Mutation analysis of a nanobody against a DUF4926 domain-containing protein

The target was a DUF4926 domain-containing protein from Cyanobacteriota.

Target sequence: MSRVSDRPQTAVPSACHIQLAEVMELNDPNQAWQVRSGTVVLCRIVDGVQQCFFTAHAGEVIFGVPTQDSELVAIAIEPATITAIS

Starting nanobody, numbered sequentially along the chain: EVQLVESGGGLVQPGRSLTLSCAASGFTVSTYIMGWYRQAPGKQRELVAAIGDDRKYYADSVKGRFTISRDNAKNSIYLQMNSLRPEDTALYYCAIFLPTSGSGRSSKYRTYWGQGTQVTVSS

Predicted starting complex, target first:
Amino acid sequence: MSRVSDRPQTAVPSACHIQLAEVMELNDPNQAWQVRSGTVVLCRIVDGVQQCFFTAHAGEVIFGVPTQDSELVAIAIEPATITAIS
Amino acid sequence: EVQLVESGGGLVQPGRSLTLSCAASGFTVSTYIMGWYRQAPGKQRELVAAIGDDRKYYADSVKGRFTISRDNAKNSIYLQMNSLRPEDTALYYCAIFLPTSGSGRSSKYRTYWGQGTQVTVSS
Repeated sequence: MSRVSDRPQTAVPSACHIQLAEVMELNDPNQAWQVRSGTVVLCRIVDGVQQCFFTAHAGEVIFGVPTQDSELVAIAIEPATITAIS
Repeated sequence: EVQLVESGGGLVQPGRSLTLSCAASGFTVSTYIMGWYRQAPGKQRELVAAIGDDRKYYADSVKGRFTISRDNAKNSIYLQMNSLRPEDTALYYCAIFLPTSGSGRSSKYRTYWGQGTQVTVSS
């Protein structure tokens, strides 16, 4: 077997970098994210119309929802970094 | 076709006020998030203010001086800029975030930008 001692294997939380005006879907009710930097706005999508209802800043947590009822997205109004949490 | 037309920029002395307007056409704007961004020469475009349903968001550098507002009947947003400073000099852009399809299941959005209106604050 090849050596794997030099390959970094860390349990670092997954990070997503969201550019200005990019969108992240929040379609998994079992997944939560913490905003590390920047600002995202949570919007519900109903029949193609976004209804924005919450702003998440650094330190705040956002949760996913089931997709069959509605679509929830996070829209970066500033470049943002968010990390998955359990 | 979505169009955003900014107006109200100009040359003003420090301490004065300006009101920027952004009229959206080709699309009905009601609960969409819209914002004002600015870009000074040699700098990256930065958030100034944004407005969603009934929430307003401001950059720290403009809090207490600038006010964003929306008139949904006119498909327009406004930026009232008071106590202007030389560091507010920039090209100011209006933006709207819209889905790329008419379906509520779209996973993609596109930002539409206006051409910008220049604000210059100088003695």

All structures and binding outcomes reported here were predicted by computation, and none was measured.

Design 1. The mutation p.Ile33Thr, in CDR1 of the binder, scored below the parent, which was the starting nanobody. Threonine is smaller and more polar than isoleucine, but neither molecule could be placed reliably on the target, so the decline could not be traced to a contact.

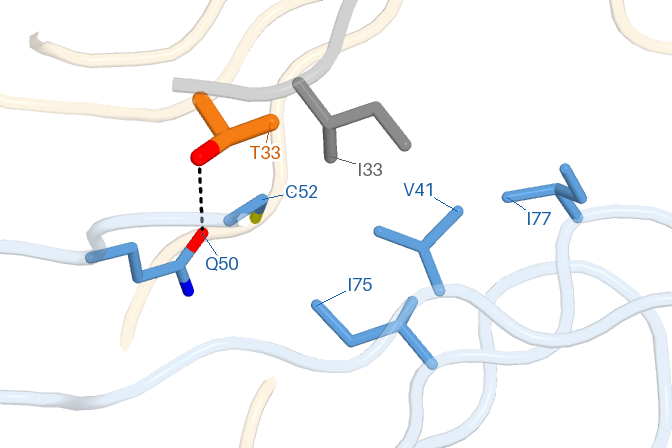
Close-up of p.Ile33Thr, with the old side chain in gray, the new one in orange, and target residues including Val41, Gln50 and Cys52 in blue. These views use one predicted model apiece and draw its polar contacts as dashes; the text counts only contacts that most of the models share.

Design 2. With p.Tyr32Gly, also in CDR1, the binder scored below the parent. Exchanging an aromatic ring for glycine removes bulk and frees the backbone, which may have loosened the loop. No dependable model of the complex was available to check this.

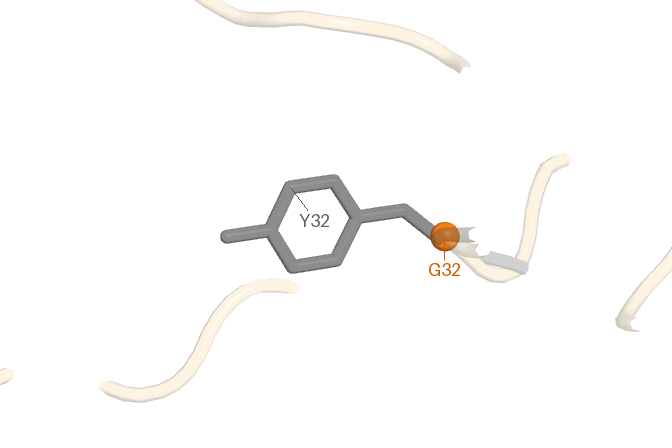
The site of p.Tyr32Gly, with the parent superimposed on the new pose and no target residue near enough to draw.

Design 3. In CDR3, p.Phe97Val scored below the parent. The position stayed hydrophobic but lost its ring, suggesting that size or shape mattered there, although the binding mode remained uncertain.

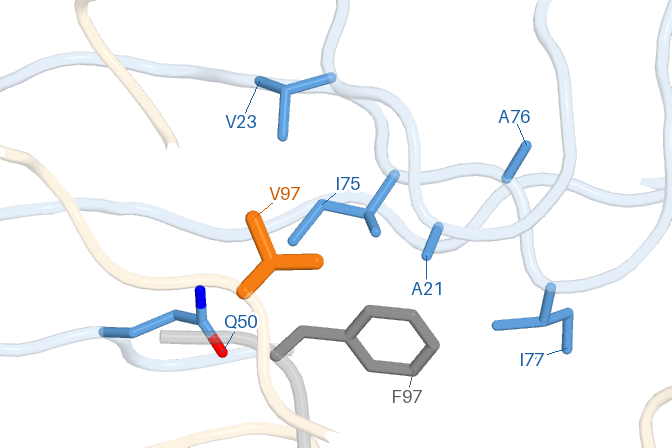
The p.Phe97Val mutation beside target Ala21, Val23, Ile75 and Ile77.

Design 4. The CDR2 mutation p.Tyr57Leu scored about level with the parent and was not retained. With both complexes poorly defined, the tie said little about whether leucine could replace tyrosine in a well-formed interface.

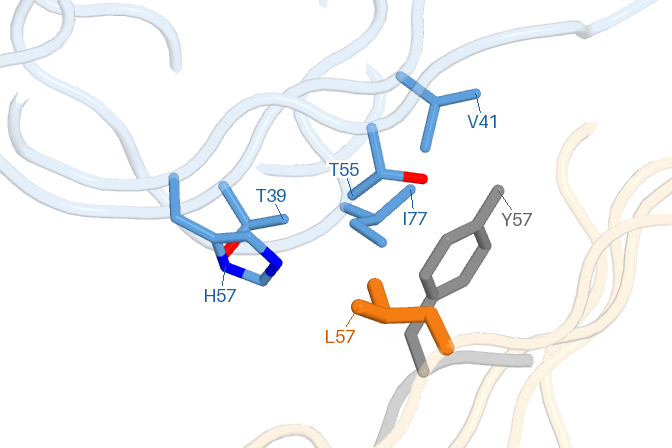
The p.Tyr57Leu mutation with target Thr39, Val41, Thr55 and His57.

Design 5. Combining p.Ile33Thr in CDR1 with p.Phe97Leu in CDR3 gave a design that scored below the parent. There were no trustworthy contacts to compare. Because Thr33 had already been unfavorable alone, the result did not establish what Leu97 contributed.

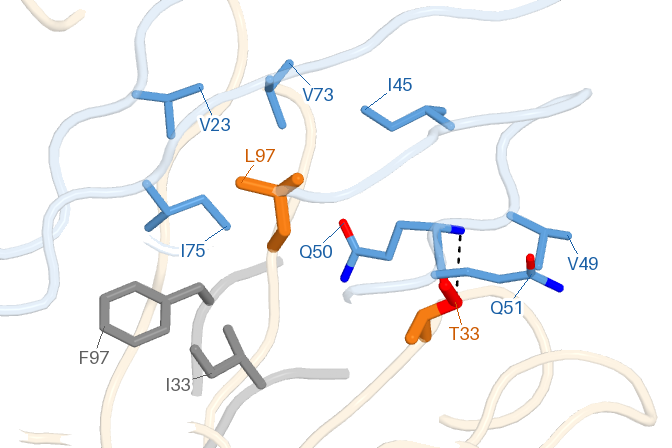
The p.Ile33Thr and p.Phe97Leu mutations with target Val23, Ile45, Gln50 and Ile75.

Design 6. A binder carrying p.Pro99Gln in CDR3 scored below the parent. Glutamine is longer, more polar and less constrained than proline, but the docking was unresolved for both molecules and the cause stayed unknown.

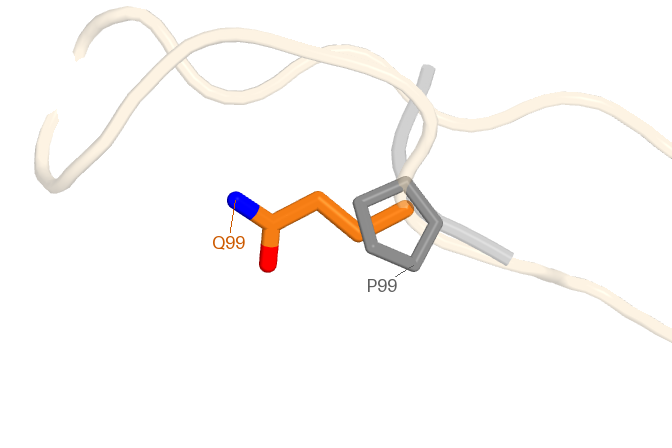
The site of p.Pro99Gln, with the parent overlaid on the new pose and no target residue within drawing range.

Design 7. Further along CDR3, p.Thr111Asn scored below the parent. The mutation traded a branched, methyl-bearing side chain for an amide. Again, no reliable placement linked that change to the target surface.

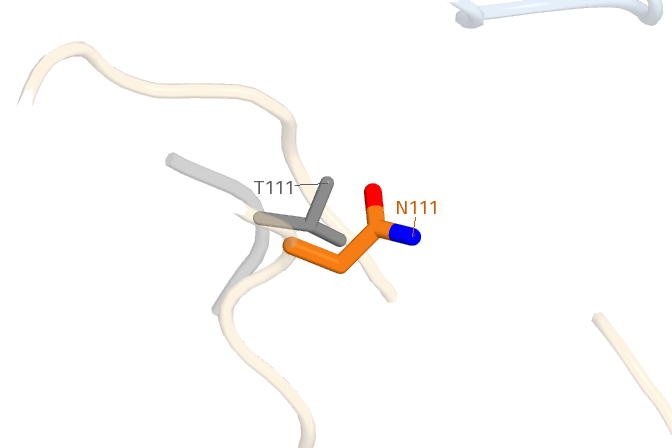
The site of p.Thr111Asn, with the parent aligned to the new pose and no target residue close enough to show.

Design 8. Together, p.Tyr57Phe in CDR2 and p.Phe97Tyr in CDR3 scored below the parent. One ring lost a hydroxyl and the other gained one, and their effects could not be separated. The binding mode was still undefined, and the starting nanobody remained the parent.

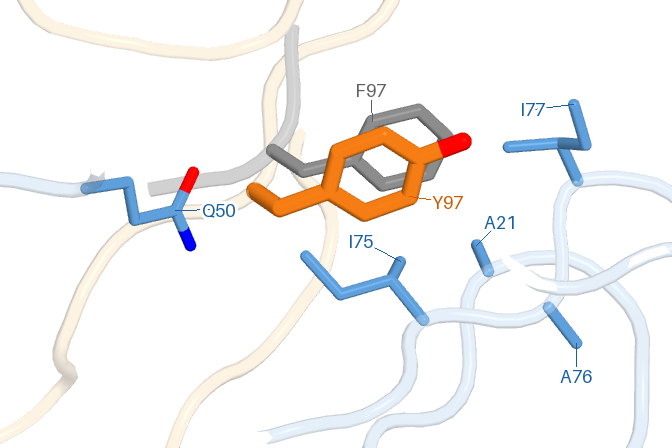
The p.Phe97Tyr mutation with target Ala21, Gln50, Ile75 and Ile77.

Design 9. The CDR3 mutation p.Tyr109Phe scored above the parent and was carried forward. Whereas the parent had no settled orientation, this binder docked with Phe109 against target Val23, Gln50, Val73 and Ile75. That patch is mostly aliphatic, so removing the hydroxyl probably spared the cost of burying a polar group while preserving the ring for packing.

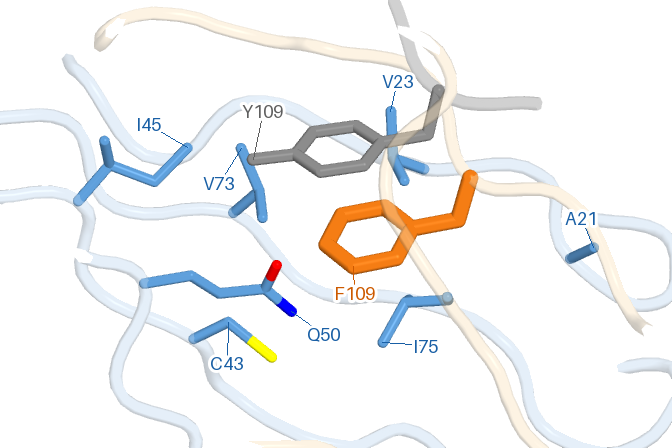
The p.Tyr109Phe mutation among target Val23, Ile45, Gln50, Val73 and Ile75.

Design 10. Pairing p.Arg55Leu in CDR2 with p.Ser107Thr in CDR3 produced a design that scored far above the parent and replaced it. Binder Arg55 had rested on target Phe54, while Leu55 lay across Cys52, Phe53 and Phe54, a nonpolar stretch that plausibly suited leucine better than a charged side chain. Binder Ser107 had packed against target Glu25, whereas Thr107 only grazed Val23, Ile45 and Glu71. The contacts offered a readier explanation at position 55, but neither mutation was tested alone, so the gain belonged to the pair.

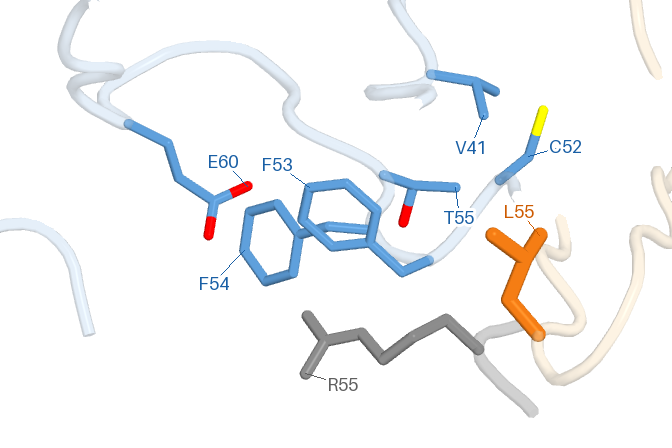
The p.Arg55Leu mutation beside target Cys52, Phe53, Phe54 and Thr55.

Design 11. With p.Arg105Asn in CDR3, the binder scored about the same as the parent, which was kept. Binder Arg105 had brushed target Ser70 and Glu71, and Asn105 made similarly faint contact with Glu25 and Glu71. The position appeared peripheral, with little benefit from a positive charge despite the acidic neighbors.

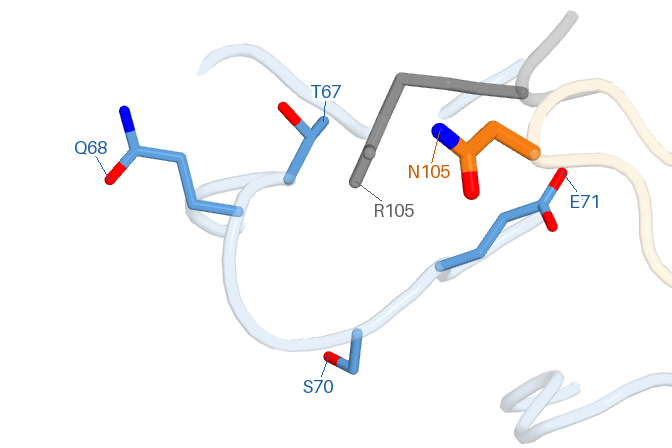
The p.Arg105Asn mutation near target Thr67, Gln68, Ser70 and Glu71.

Design 12. Applied to the parent from design 10, p.Ile33Thr in CDR1 scored far below it. Binder Ile33 had packed against target Val41 and Cys52. Thr33 instead formed hydrogen bonds to target Gln50 through its backbone and side chain. These apparently did not repay the lost hydrophobic packing, perhaps because polar groups must give up bonds to water before pairing with each other.

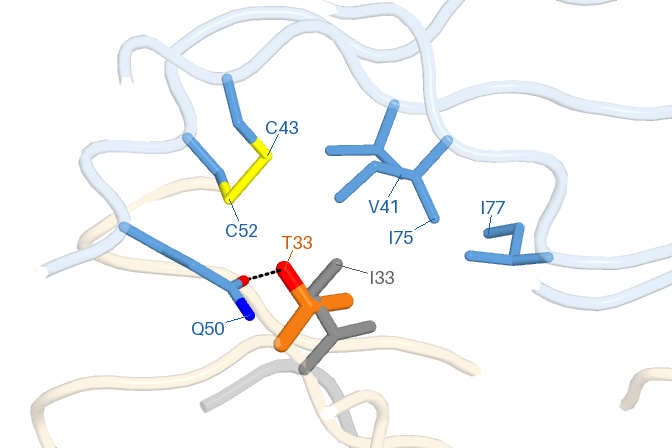
The p.Ile33Thr mutation with target Val41, Cys43, Gln50 and Cys52.

Design 13. The CDR3 mutation p.Pro99Thr scored on a par with the parent and was not adopted. Binder Pro99 had scarcely reached target Gln50. Thr99 packed against that residue, bonded to it through its own backbone, and made a side-chain hydrogen bond to the backbone of target Gly48. Elsewhere, binder Ile33 gained contact with target Ile75, and the backbone of binder Thr107 bonded to target Glu71. The contacts did not explain why these additions brought no benefit.

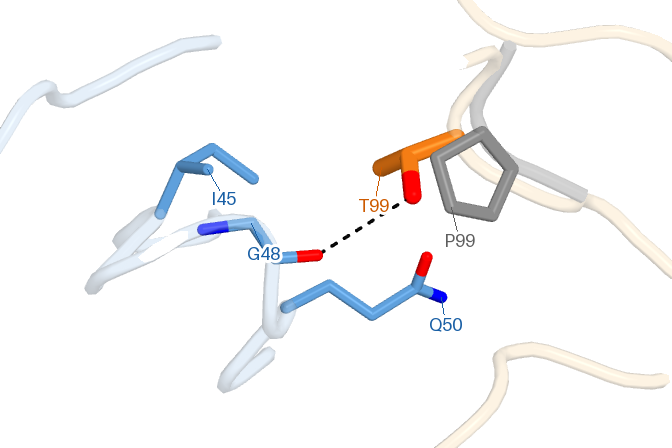
The p.Pro99Thr mutation beside target Ile45, Gly48 and Gln50.

Design 14. Introduced alone, p.Phe97Tyr in CDR3 scored far below the parent. Binder Phe97 had nestled against target Leu20, Ala21 and Ile77, and with tyrosine the nanobody could no longer be positioned with confidence. The only addition was a hydroxyl, which this nonpolar patch probably had no room or partner for. Together with design 3, the result suggested a need for a side chain both large and nonpolar.

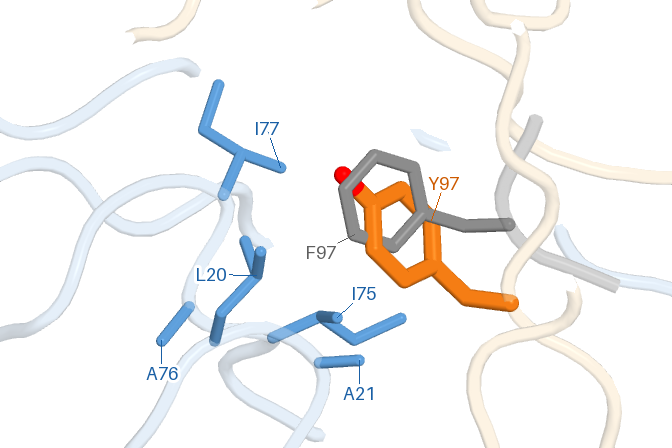
The p.Phe97Tyr mutation among target Leu20, Ala21, Ile75 and Ile77.

Design 15. A binder with p.Gly52Met in CDR2 scored above the parent and became the new parent. Binder Gly52 had made no consistent contact, whereas Met52 reached target Val41, Cys52 and Thr55. The flexible, hydrophobic side chain probably filled space that glycine had left empty. Binder Ile33 lost its contact with target Val41, while binder Asp53 gained a hydrogen bond to the backbone of target Cys52, and the backbone of binder Thr107 gained one to target Glu71.

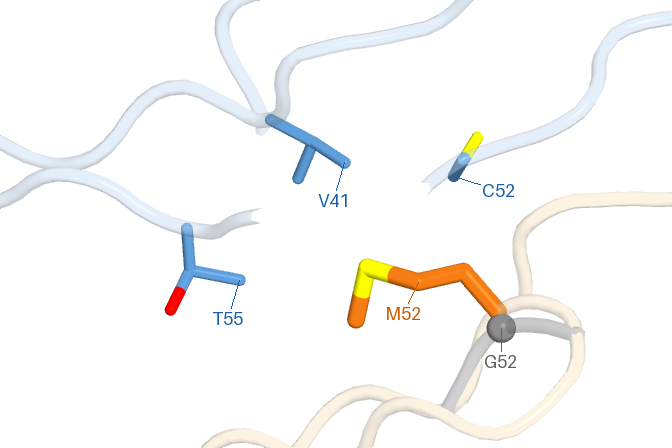
The p.Gly52Met mutation with target Val41, Cys52 and Thr55.

Design 16. In the Met52 background, the CDR1 mutation p.Ile33Thr scored below the parent. Packing of binder Ile33 against target Cys52 and Ile75 gave way to a hydrogen bond from Thr33 to target Gln50. The side chains of binder Asp53 and Thr107 also lost their bonds to the target's Cys52 backbone and Glu71, respectively. Threonine was thus unfavorable in every background tried, consistent with a need for hydrophobic bulk at this position.

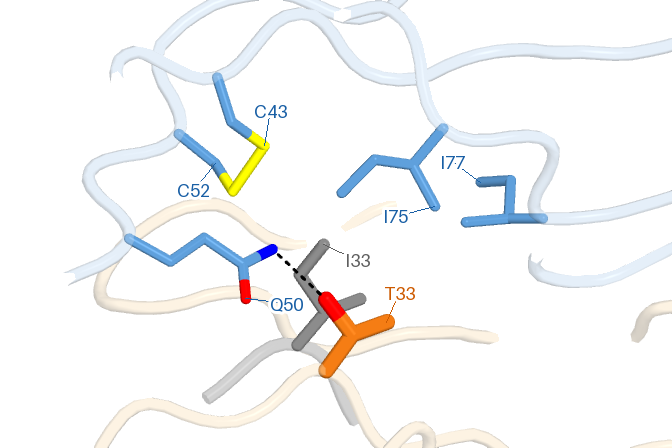
The p.Ile33Thr mutation beside target Gln50, Cys52, Ile75 and Ile77.

Design 17. In CDR2, p.Asp53His scored roughly even with the parent, which stayed in place. Binder Asp53 had bonded to the backbone of target Cys52, but His53 found no lasting partner. Binder Thr107 also lost its side-chain bond to target Glu71, and binder Phe109 its contact with target Ala21. In return, binder Ile33 gained packing and a backbone hydrogen bond with target Gln50, and binder Tyr57 reached target Ile77. The Asp53 bond therefore seemed either minor or replaceable.

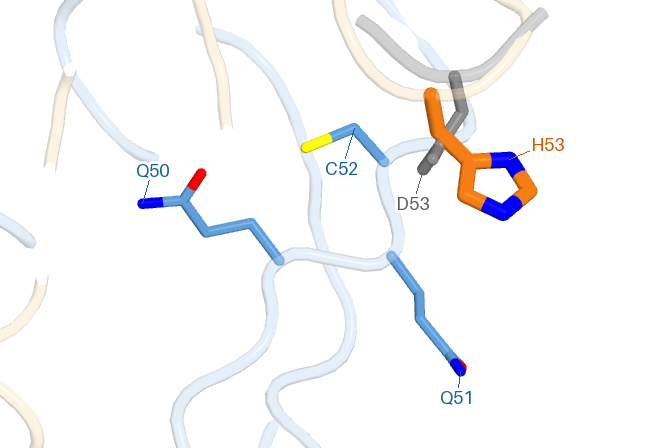
The p.Asp53His mutation near target Gln50, Gln51 and Cys52.

Design 18. The CDR2 pair p.Asp53Phe and p.Leu55Tyr scored far below the parent. Binder Phe53 only skimmed target Gln50 and lacked the aspartate's bond to the Cys52 backbone. Binder Tyr55 kept the leucine's contacts with target Phe53 and Phe54 but exchanged Cys52 for Thr55, and binder Tyr57 lost its hydrogen bond to target Thr39. The bulky rings may have shifted the loop, although neither mutation could be blamed individually.

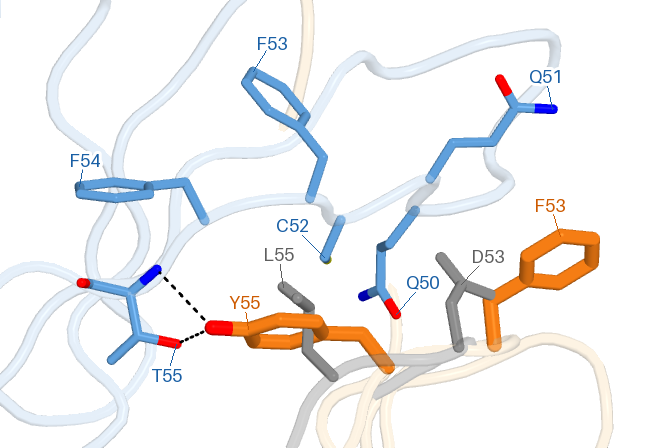
The p.Asp53Phe and p.Leu55Tyr mutations along the target strand from Gln50 to Thr55.

The best design overall was design 15, which carried p.Gly52Met, p.Arg55Leu, p.Ser107Thr and p.Tyr109Phe. It scored far above the starting nanobody, and its interface was predicted with confidence.

Final sequence: EVQLVESGGGLVQPGRSLTLSCAASGFTVSTYIMGWYRQAPGKQRELVAAIMDDLKYYADSVKGRFTISRDNAKNSIYLQMNSLRPEDTALYYCAIFLPTSGSGRSTKFRTYWGQGTQVTVSS

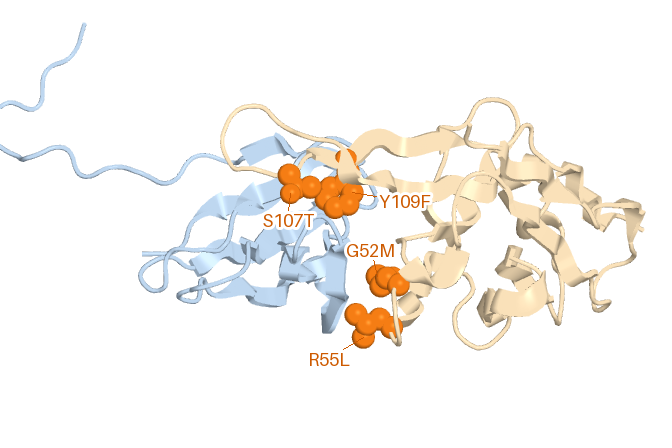
The whole final complex, with the target in pale blue, the binder in pale orange, and side chains that differ from the start as orange spheres.

Against this target, the predictions favored nonpolar side chains covering a largely hydrophobic set of strands and adjoining loops. In CDR3, they favored phenylalanine at binder position 97, against target Leu20, Ala21 and Ile77, and at position 109, against target Ala21, Val23, Ile45, Gln50 and Ile75. Around target Cys52, they favored hydrophobic side chains without rings: binder Ile33, Met52 and Leu55, the last supported only in combination with Thr107.

Framework residues extended the modelled interface but were never varied. Binder Tyr37 and Trp113 lay against target Leu20, as did Thr111 of CDR3, and binder Leu47 met target Ile77 and Glu78. Hydrogen bonds joined binder Tyr57, Ser106 and Thr107 to target Thr39, Glu25 and Glu71, respectively, and binder Tyr37 and Asp53 to the target backbone. The binder tolerated His53, Thr99 and Asn105 without gain.

The predictions disfavored a ring hydroxyl at binder position 97 or 109, threonine at 33, and the combination of Phe53 with Tyr55. Binder Gly32, Val97, Gln99 and Asn111 were also unfavorable, though tested only in the poorly docked starting nanobody. Overall, the predictions favored preserving and extending hydrophobic packing over exchanging it for hydrogen bonds.